Client: The target is an HTH deoR-type domain-containing protein from Treponema.

Target sequence: MKKLNAQERVFEIIELLYAHQVSGLNNKELATLLKTTEANVCRDMAVFERYGYVARNSQYRWRLSPKFGGIAGHIMRAFQQAKLEIAREEAEYASAMQ

Starting minibinder sequence: NNKLSLEELQDLISSVGTAVDEVVAEGSEEAGEDMDTAKKYAEEYLSAAKSQLSESDYNSYLDIYNEVQDKFSDYDASQ

Computed backbone of the complex, before any changes:
Amino acid sequence: MKKLNAQERVFEIIELLYAHQVSGLNNKELATLLKTTEANVCRDMAVFERYGYVARNSQYRWRLSPKFGGIAGHIMRAFQQAKLEIAREEAEYASAMQ
Amino acid sequence: NNKLSLEELQDLISSVGTAVDEVVAEGSEEAGEDMDTAKKYAEEYLSAAKSQLSESDYNSYLDIYNEVQDKFSDYDASQ
């Protein structure tokens, strides 16, 4: 398999951490699975951490942060609010027709 | 309740050393930021080693830690 570039590693890291979410993975394990250097992983994970998408457990293993769950929840609530706003707009037109 | 073993801590700090060697070999403009990240991890692992290992195991850990610290010093001197 061809080596992943930096952007491709981002997506593969998410998949690997998802698959190992309970135990987590350390930088050495990630470098092995990604077939890349530990320097690349160190750099990649610093970015993930800076933006709050990962955190390390007490064994210094990376896991996806709860932020992923928060994003999904926010999206679902946004759809709910859009339904309410559409209903309000429709009611305004219906009222004006009377 | 699962403390880190001497071997696990040695692996963590050795991994920092490997990353540092690779950063130096790359020579990119981002190397300084990478070294800051590596130094952060080295400090975290030292703290964990000091709190979790016996005195004799901690001394064994320090052998690898000191080698990694030498890499930081060599990099800083080269800047």

Consultant: All structures and binding effects discussed here are predicted, not measured.

Client: The first round changes the binder's leucine 4 to histidine and glutamate 8 to arginine. What happens?

Consultant: The pair is predicted to impair binding severely, so the starting sequence remains the working design. Leu4, in the binder's opening loop, rests against the target's Gln59 and Tyr60, while Glu8 in helix 1 grazes that glutamine. The variant cannot be placed reliably, so its contacts are unknown, but losing a greasy partner for the tyrosine ring may contribute.

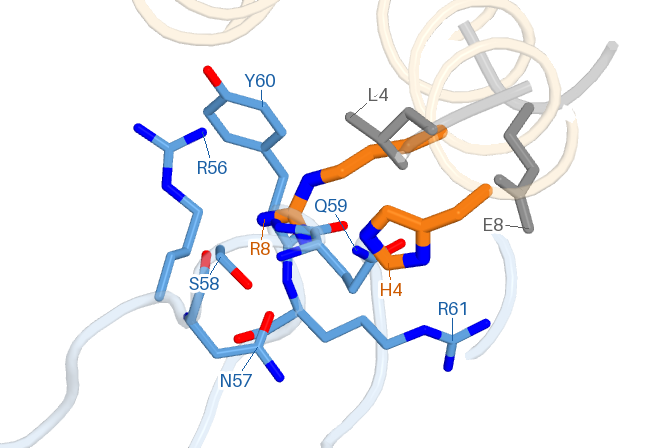
Leucine 4 to histidine and glutamate 8 to arginine are overlaid on the earlier pose, with old side chains gray, new ones orange and target residues, including Gln59 and Tyr60, blue. Only one of the repeated predictions is pictured each time, with dashes for its possible hydrogen bonds; the text counts only contacts that most of the models share.

Client: What about leucine 4 to phenylalanine with tyrosine 45 to tryptophan?

Consultant: That underperforms badly in silico and is dropped. The binder's Leu4 and Tyr45, the latter in helix 2, both lie against target Tyr60. Larger rings might crowd that spot, though no dependable complex emerges to show it.

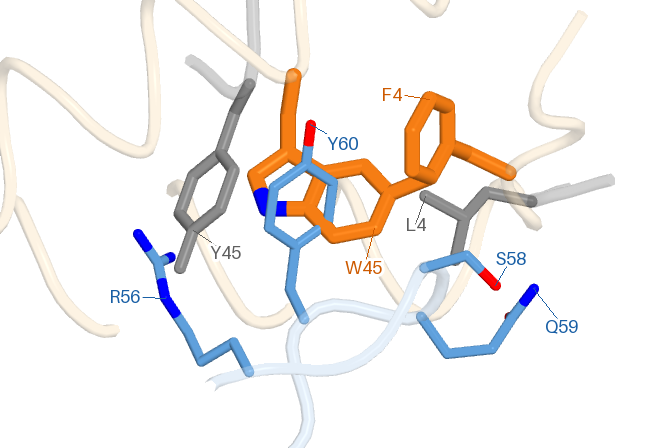
Leucine 4 to phenylalanine and tyrosine 45 to tryptophan are overlaid on the earlier pose near target Gln59 and Tyr60.

Client: And threonine 18 to tyrosine with valine 23 to glutamate?

Consultant: These are predicted to be very damaging, and neither is kept. In binder helix 1, Thr18 sits against target Glu38, and Val23 brushes target Ala39 and Arg43. A glutamate could in principle pair with that arginine, but the variant has no trustworthy placement, and the cause stays open.

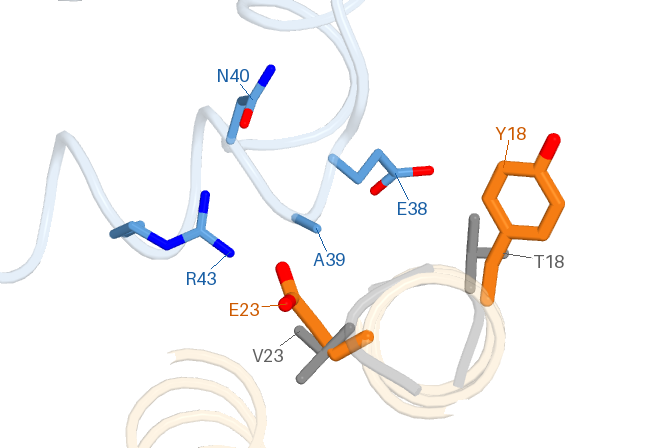
Threonine 18 to tyrosine and valine 23 to glutamate are overlaid on the earlier pose beside target Glu38, Ala39 and Arg43.

Client: How do aspartate 34 to leucine and lysine 40 to arginine fare?

Consultant: They are predicted to improve binding, and both enter the working design. In binder helix 2, position 34 trades a salt bridge with target Arg43 for packing against target Ala39, Cys42 and Arg43. Binder Arg40, like the lysine, pairs with target Glu49 and sits near the like-charged target Arg56, which gains a hydrogen bond from binder Tyr45. Covering a small nonpolar patch with leucine plausibly helps, but neither substitution is tested alone.

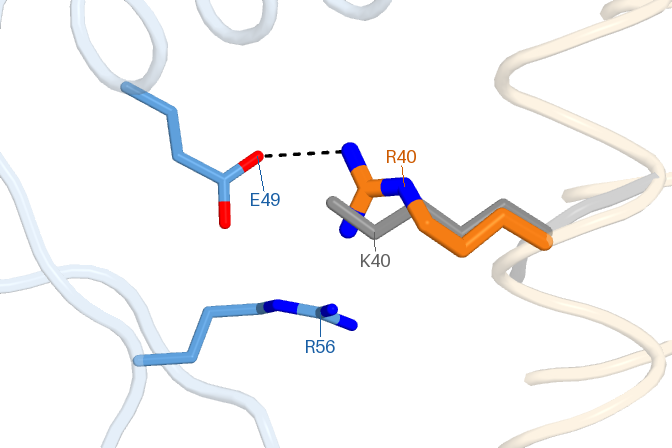
Lysine 40 to arginine is shown with target Glu49 and Arg56.

Client: What comes of leucine 4 to phenylalanine with tyrosine 41 to isoleucine?

Consultant: Predicted binding is sharply impaired, so the working design stands. Binder Tyr41, in helix 2, leans on target Arg56, and isoleucine lacks the flat ring that suits an arginine neighbor. With no credible complex, that loss cannot be separated from enlarging binder Leu4 beside target Tyr60.

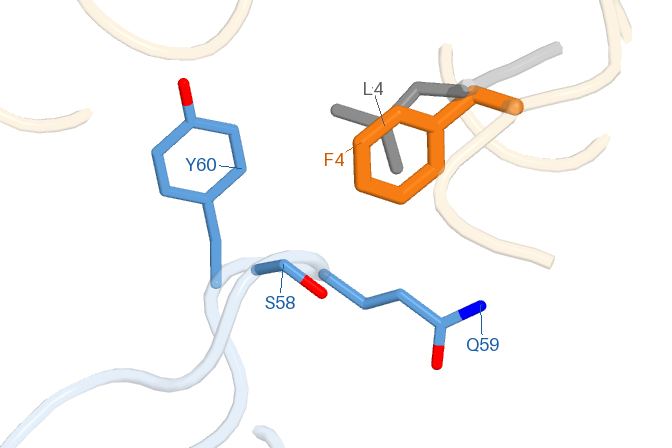
Leucine 4 to phenylalanine is shown with target Ser58, Gln59 and Tyr60.

Client: Suppose we change glutamate 30 to arginine and tyrosine 41 to phenylalanine?

Consultant: The variant underperforms by a wide margin in silico and is set aside. Glu30, in the binder loop between helices 1 and 2, lightly touches target Arg43, which could repel an arginine. Phenylalanine keeps the ring that meets target Arg56 but loses the hydroxyl. How either new residue sits is unresolved.

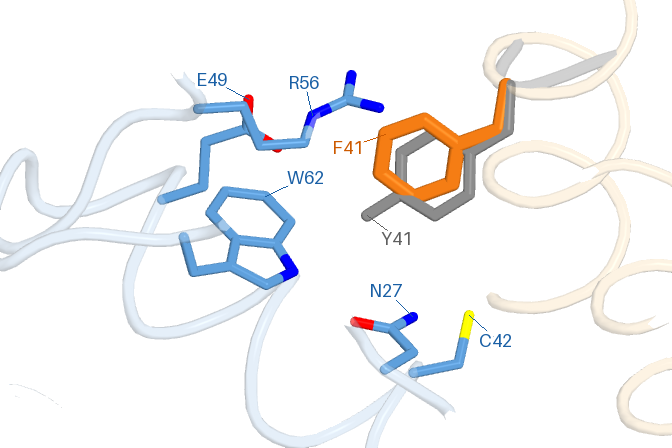
Tyrosine 41 to phenylalanine is overlaid on the earlier pose near target Glu49, Arg56 and Trp62.

Client: This round combines glutamate 8 to phenylalanine, leucine 12 to methionine, glutamate 33 to lysine and threonine 37 to phenylalanine. The result?

Consultant: The set is predicted to be highly damaging and is discarded. In the working design, Glu8 skims target Gln59, Leu12 meets target Tyr60, Glu33 forms a salt bridge with target Arg50, and Thr37 rests on target Cys42. The charge reversal at 33 and the bulk at 37 are reasonable suspects, but there is no reliable structure to check.

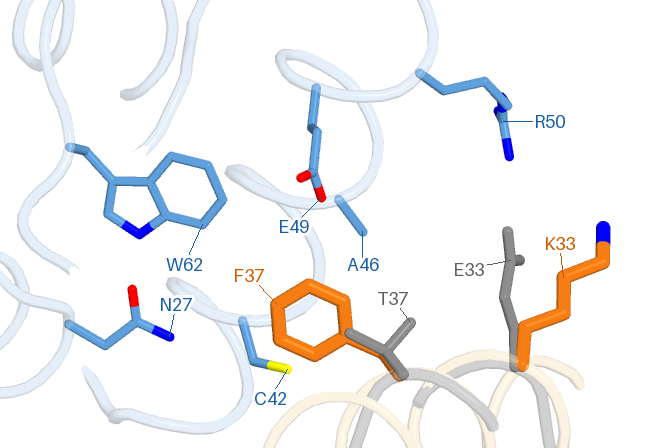
Threonine 37 to phenylalanine and glutamate 33 to lysine are overlaid on the earlier pose near target Cys42 and Arg50.

Client: What about leucine 4 to serine, glutamate 26 to arginine, glutamate 30 to leucine and leucine 34 to glutamate?

Consultant: Together they are predicted to impair binding greatly, and none carries forward. The binder gives up Glu26, which pairs with target Arg43, and the nearby acid Glu30. Polar residues also replace the leucines that cover target Tyr60 and Cys42. Both charge pairing and packing probably suffer, although the new arrangement is uncertain.

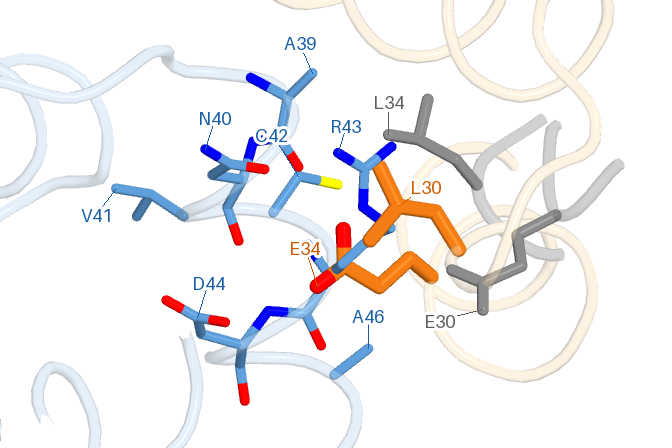
Leucine 34 to glutamate and glutamate 30 to leucine are overlaid on the earlier pose near target Ala39, Cys42 and Arg43.

Client: And leucine 9 to alanine, glutamate 30 to aspartate, tyrosine 41 to tryptophan and alanine 48 to glycine?

Consultant: This combination outperforms the working design in silico and replaces it. Where binder Tyr41 leans on target Arg56, Trp41 lies across target Cys42, Met45, Ala46 and Trp62 and hydrogen-bonds to target Glu49. An indole seems well suited here, offering a broad nonpolar face and an NH donor.

Binder Asp30 turns a glancing contact with target Arg43 into a salt bridge. Gly48 exchanges alanine's packing against target Tyr60 for a backbone hydrogen bond, and position 9 has no steady target contact either way. Elsewhere, binder Glu8 gains a hydrogen bond to target Gln59, and binder Val23 takes over from Leu34 against target Ala39. The credit belongs to the whole set.

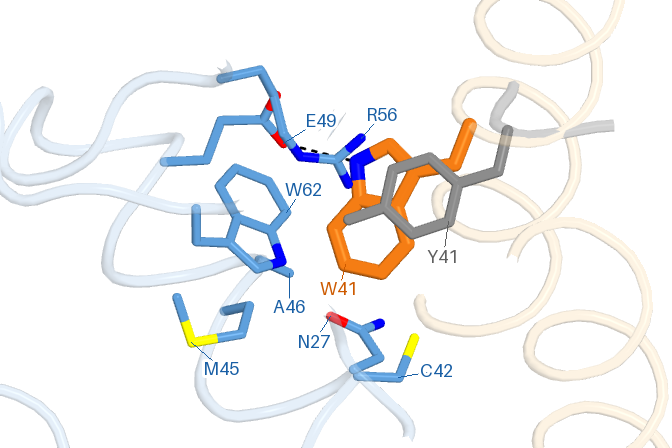
Tyrosine 41 to tryptophan is shown with target Cys42, Met45, Ala46, Glu49 and Trp62.

Client: How about serine 15 to alanine with serine 28 to glutamine?

Consultant: The prediction is a heavy loss of binding, so both serines stay. Ser15, in binder helix 1, hydrogen-bonds to target Glu38, while loop residue Ser28 only grazes target Arg43. Alanine cannot make that hydrogen bond, which may matter, but the variant finds no convincing position and the glutamine could also contribute.

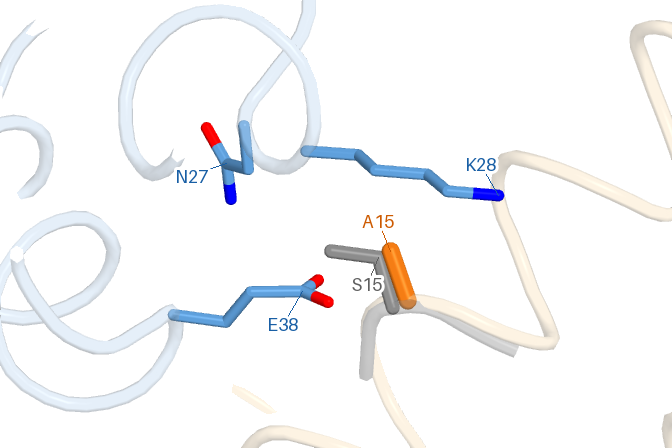
Serine 15 to alanine is shown with target Asn27, Lys28 and Glu38.

Client: What follows from lysine 3 to glutamate, glutamate 8 to arginine, serine 15 to glutamate and arginine 40 to phenylalanine?

Consultant: They are predicted to be severely damaging and are not adopted. Binder Glu3 gains a backbone hydrogen bond to target Gln59, and Glu15 reaches target Asn26, Asn27 and Lys28, but the serine's bond to target Glu38 is gone. Arg8 touches target Gln59 without the former hydrogen bond and approaches the like-charged target Arg61. Phe40 loses the salt bridge to target Glu49 and finds no lasting partner. The new contacts apparently cannot make up for the poorer polar pairing.

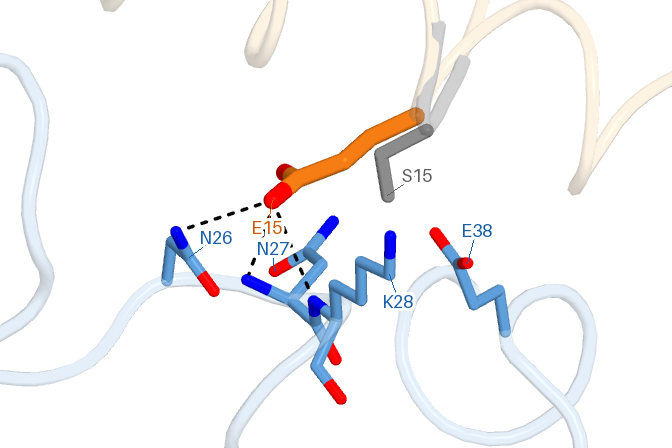
Serine 15 to glutamate is shown with target Asn26, Asn27, Lys28 and Glu38.

Client: Now take glutamate 8 to phenylalanine, aspartate 11 to asparagine, alanine 19 to serine and arginine 40 to tryptophan.

Consultant: In silico this underperforms drastically, leaving the working design unchanged. It removes the charges behind the salt bridges from binder Asp11 to target Lys28 and binder Arg40 to target Glu49. It also removes a hydrogen-bond partner of target Gln59 and alters the small side chain against target Glu38. Any of these could matter, as the new interface cannot be modelled with confidence.

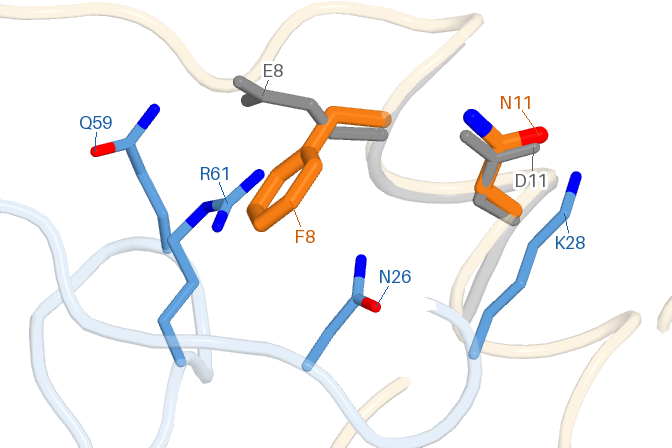
Glutamate 8 to phenylalanine and aspartate 11 to asparagine are overlaid on the earlier pose near target Lys28 and Gln59.

Client: What about alanine 19 to serine, serine 28 to leucine, leucine 34 to glutamine and tyrosine 45 to leucine?

Consultant: Binding is predicted to be greatly impaired, and the set is dropped. Glutamine is a more polar partner for target Cys42 than binder Leu34, and leucine cannot reproduce the hydrogen bond from binder Tyr45 to target Arg56. Without a secure placement these remain guesses, and the substitutions beside target Glu38 and Arg43 may share the blame.

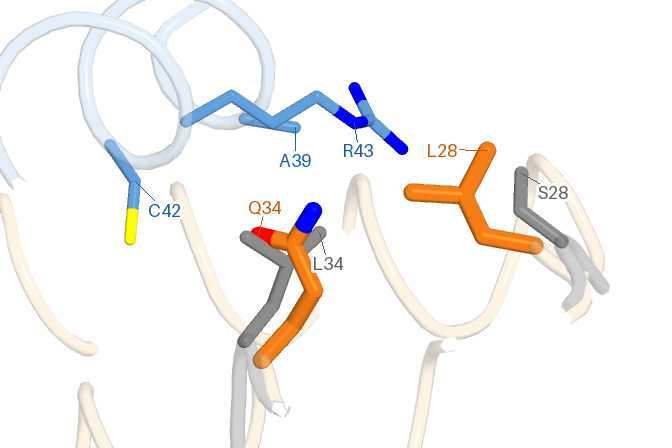
Leucine 34 to glutamine and serine 28 to leucine are overlaid on the earlier pose near target Ala39, Cys42 and Arg43.

Client: And glutamate 44 to isoleucine with serine 47 to isoleucine?

Consultant: That pair is predicted to be very damaging, so neither is retained. In binder helix 2, Glu44 makes a backbone hydrogen bond with target Tyr60, which Ser47 just reaches. Glu44 also lies near target Glu49, so removing its charge might look helpful. No reliable complex results, and the old contacts do not readily explain why.

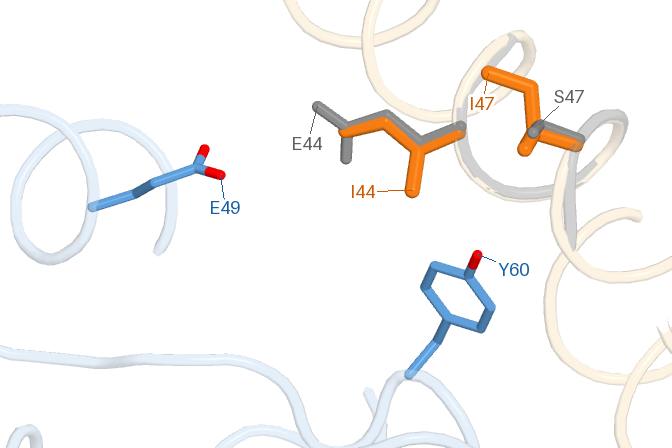
Glutamate 44 to isoleucine and serine 47 to isoleucine are overlaid on the earlier pose near target Glu49 and Tyr60.

Client: What comes of alanine 38 to leucine with glutamine 52 to aspartate?

Consultant: These are predicted to be advantageous and join the working design. In binder helix 2, Ala38 has no steady target contact, whereas the longer Leu38 reaches target Cys42. Asp52 gives up the glutamine's hydrogen bond to the backbone of target Ser58, and binder Trp41 loses touch with target Ala46. Fuller nonpolar cover of the cysteine may outweigh those losses, though neither substitution is isolated.

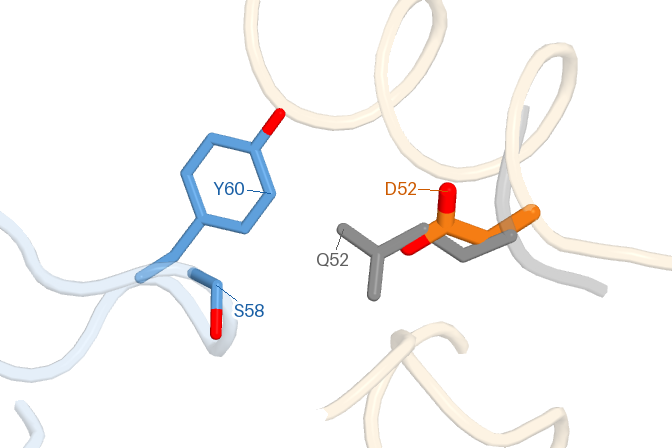
Glutamine 52 to aspartate is shown with target Ser58 and Tyr60.

Client: How do aspartate 30 to valine and leucine 38 to isoleucine fare?

Consultant: They underperform heavily in silico and are discarded. Valine cannot keep the salt bridge from binder Asp30 to target Arg43, and isoleucine, branched nearer the backbone, may fit target Cys42 less well than leucine. The variant's position is too uncertain to confirm either idea.

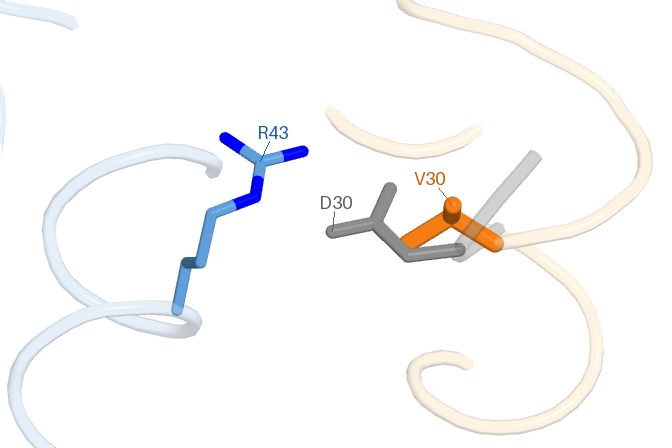
Aspartate 30 to valine is overlaid on the earlier pose beside target Arg43.

Client: What about glutamate 26 to leucine with aspartate 30 to glutamate?

Consultant: This is predicted to impair binding strongly, so the working design stands. Binder Glu30 keeps a salt bridge with target Arg43 and rests against it, but Leu26 in helix 1 loses the glutamate's bridge and only skims target Ala39 and Arg43. Binder Val23 also slips off that alanine. This suggests that an acid at 30 cannot stand in for the one at 26.

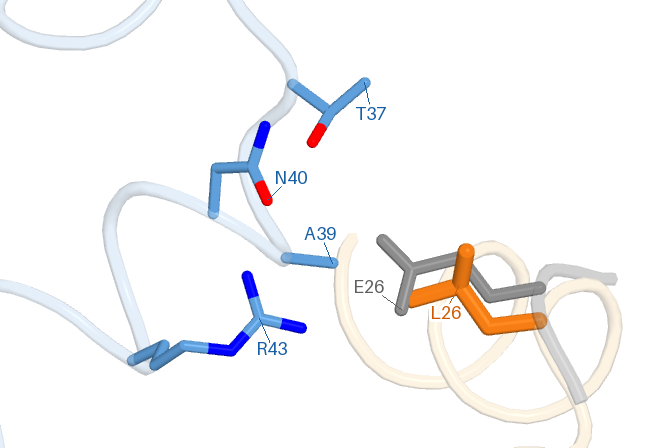
Glutamate 26 to leucine is shown with target Thr37, Ala39, Asn40 and Arg43.

Client: Which design comes out best overall?

Consultant: The current working design, which far outperforms the start in silico and has a confidently predicted interface. It carries leucine 9 to alanine, glutamate 30 to aspartate, aspartate 34 to leucine, alanine 38 to leucine, lysine 40 to arginine, tyrosine 41 to tryptophan, alanine 48 to glycine and glutamine 52 to aspartate.

Final sequence: NNKLSLEEAQDLISSVGTAVDEVVAEGSEDAGELMDTLKRWAEEYLSGAKSDLSESDYNSYLDIYNEVQDKFSDYDASQ

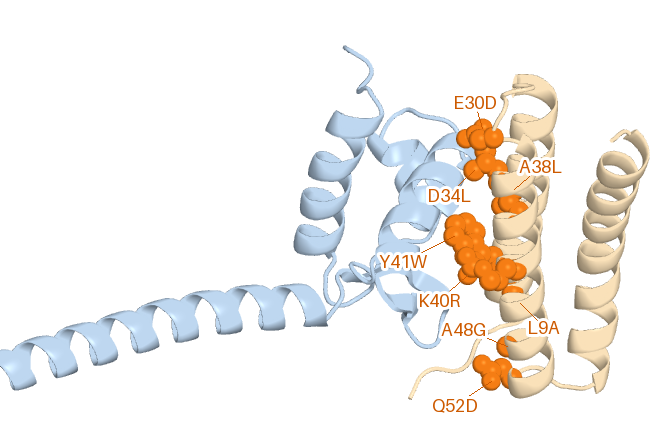
The final complex shows the target in pale blue and the binder in pale orange, with side chains that differ from the start as orange spheres.

Client: So what does this target want from a binder?

Consultant: The predictions favor nonpolar cover around target Cys42, supplied by binder Leu34, Leu38 and Trp41 alongside the compact Thr37, with the tryptophan extending to target Met45, Trp62 and Glu49. Around that patch they favor complementary charges: binder Glu26 and Asp30 for target Arg43, Glu33 for target Arg50, and Arg40 for target Glu49.

They also favor keeping the binder's small Ser15, Thr18 and Ala19 against target Glu38, with binder Glu22 hydrogen-bonded to the backbone there. Binder Leu4, Leu12 and Tyr45 provide greasy or aromatic surfaces for target Tyr60, and binder Glu8 offers a hydrogen-bond partner to target Gln59.

Variants that remove or reverse paired charges, make the packing leucines polar, or enlarge positions 4, 18, 37 or 45 fare poorly in the predictions. Because every round combines substitutions, these preferences are inferences from groups of changes.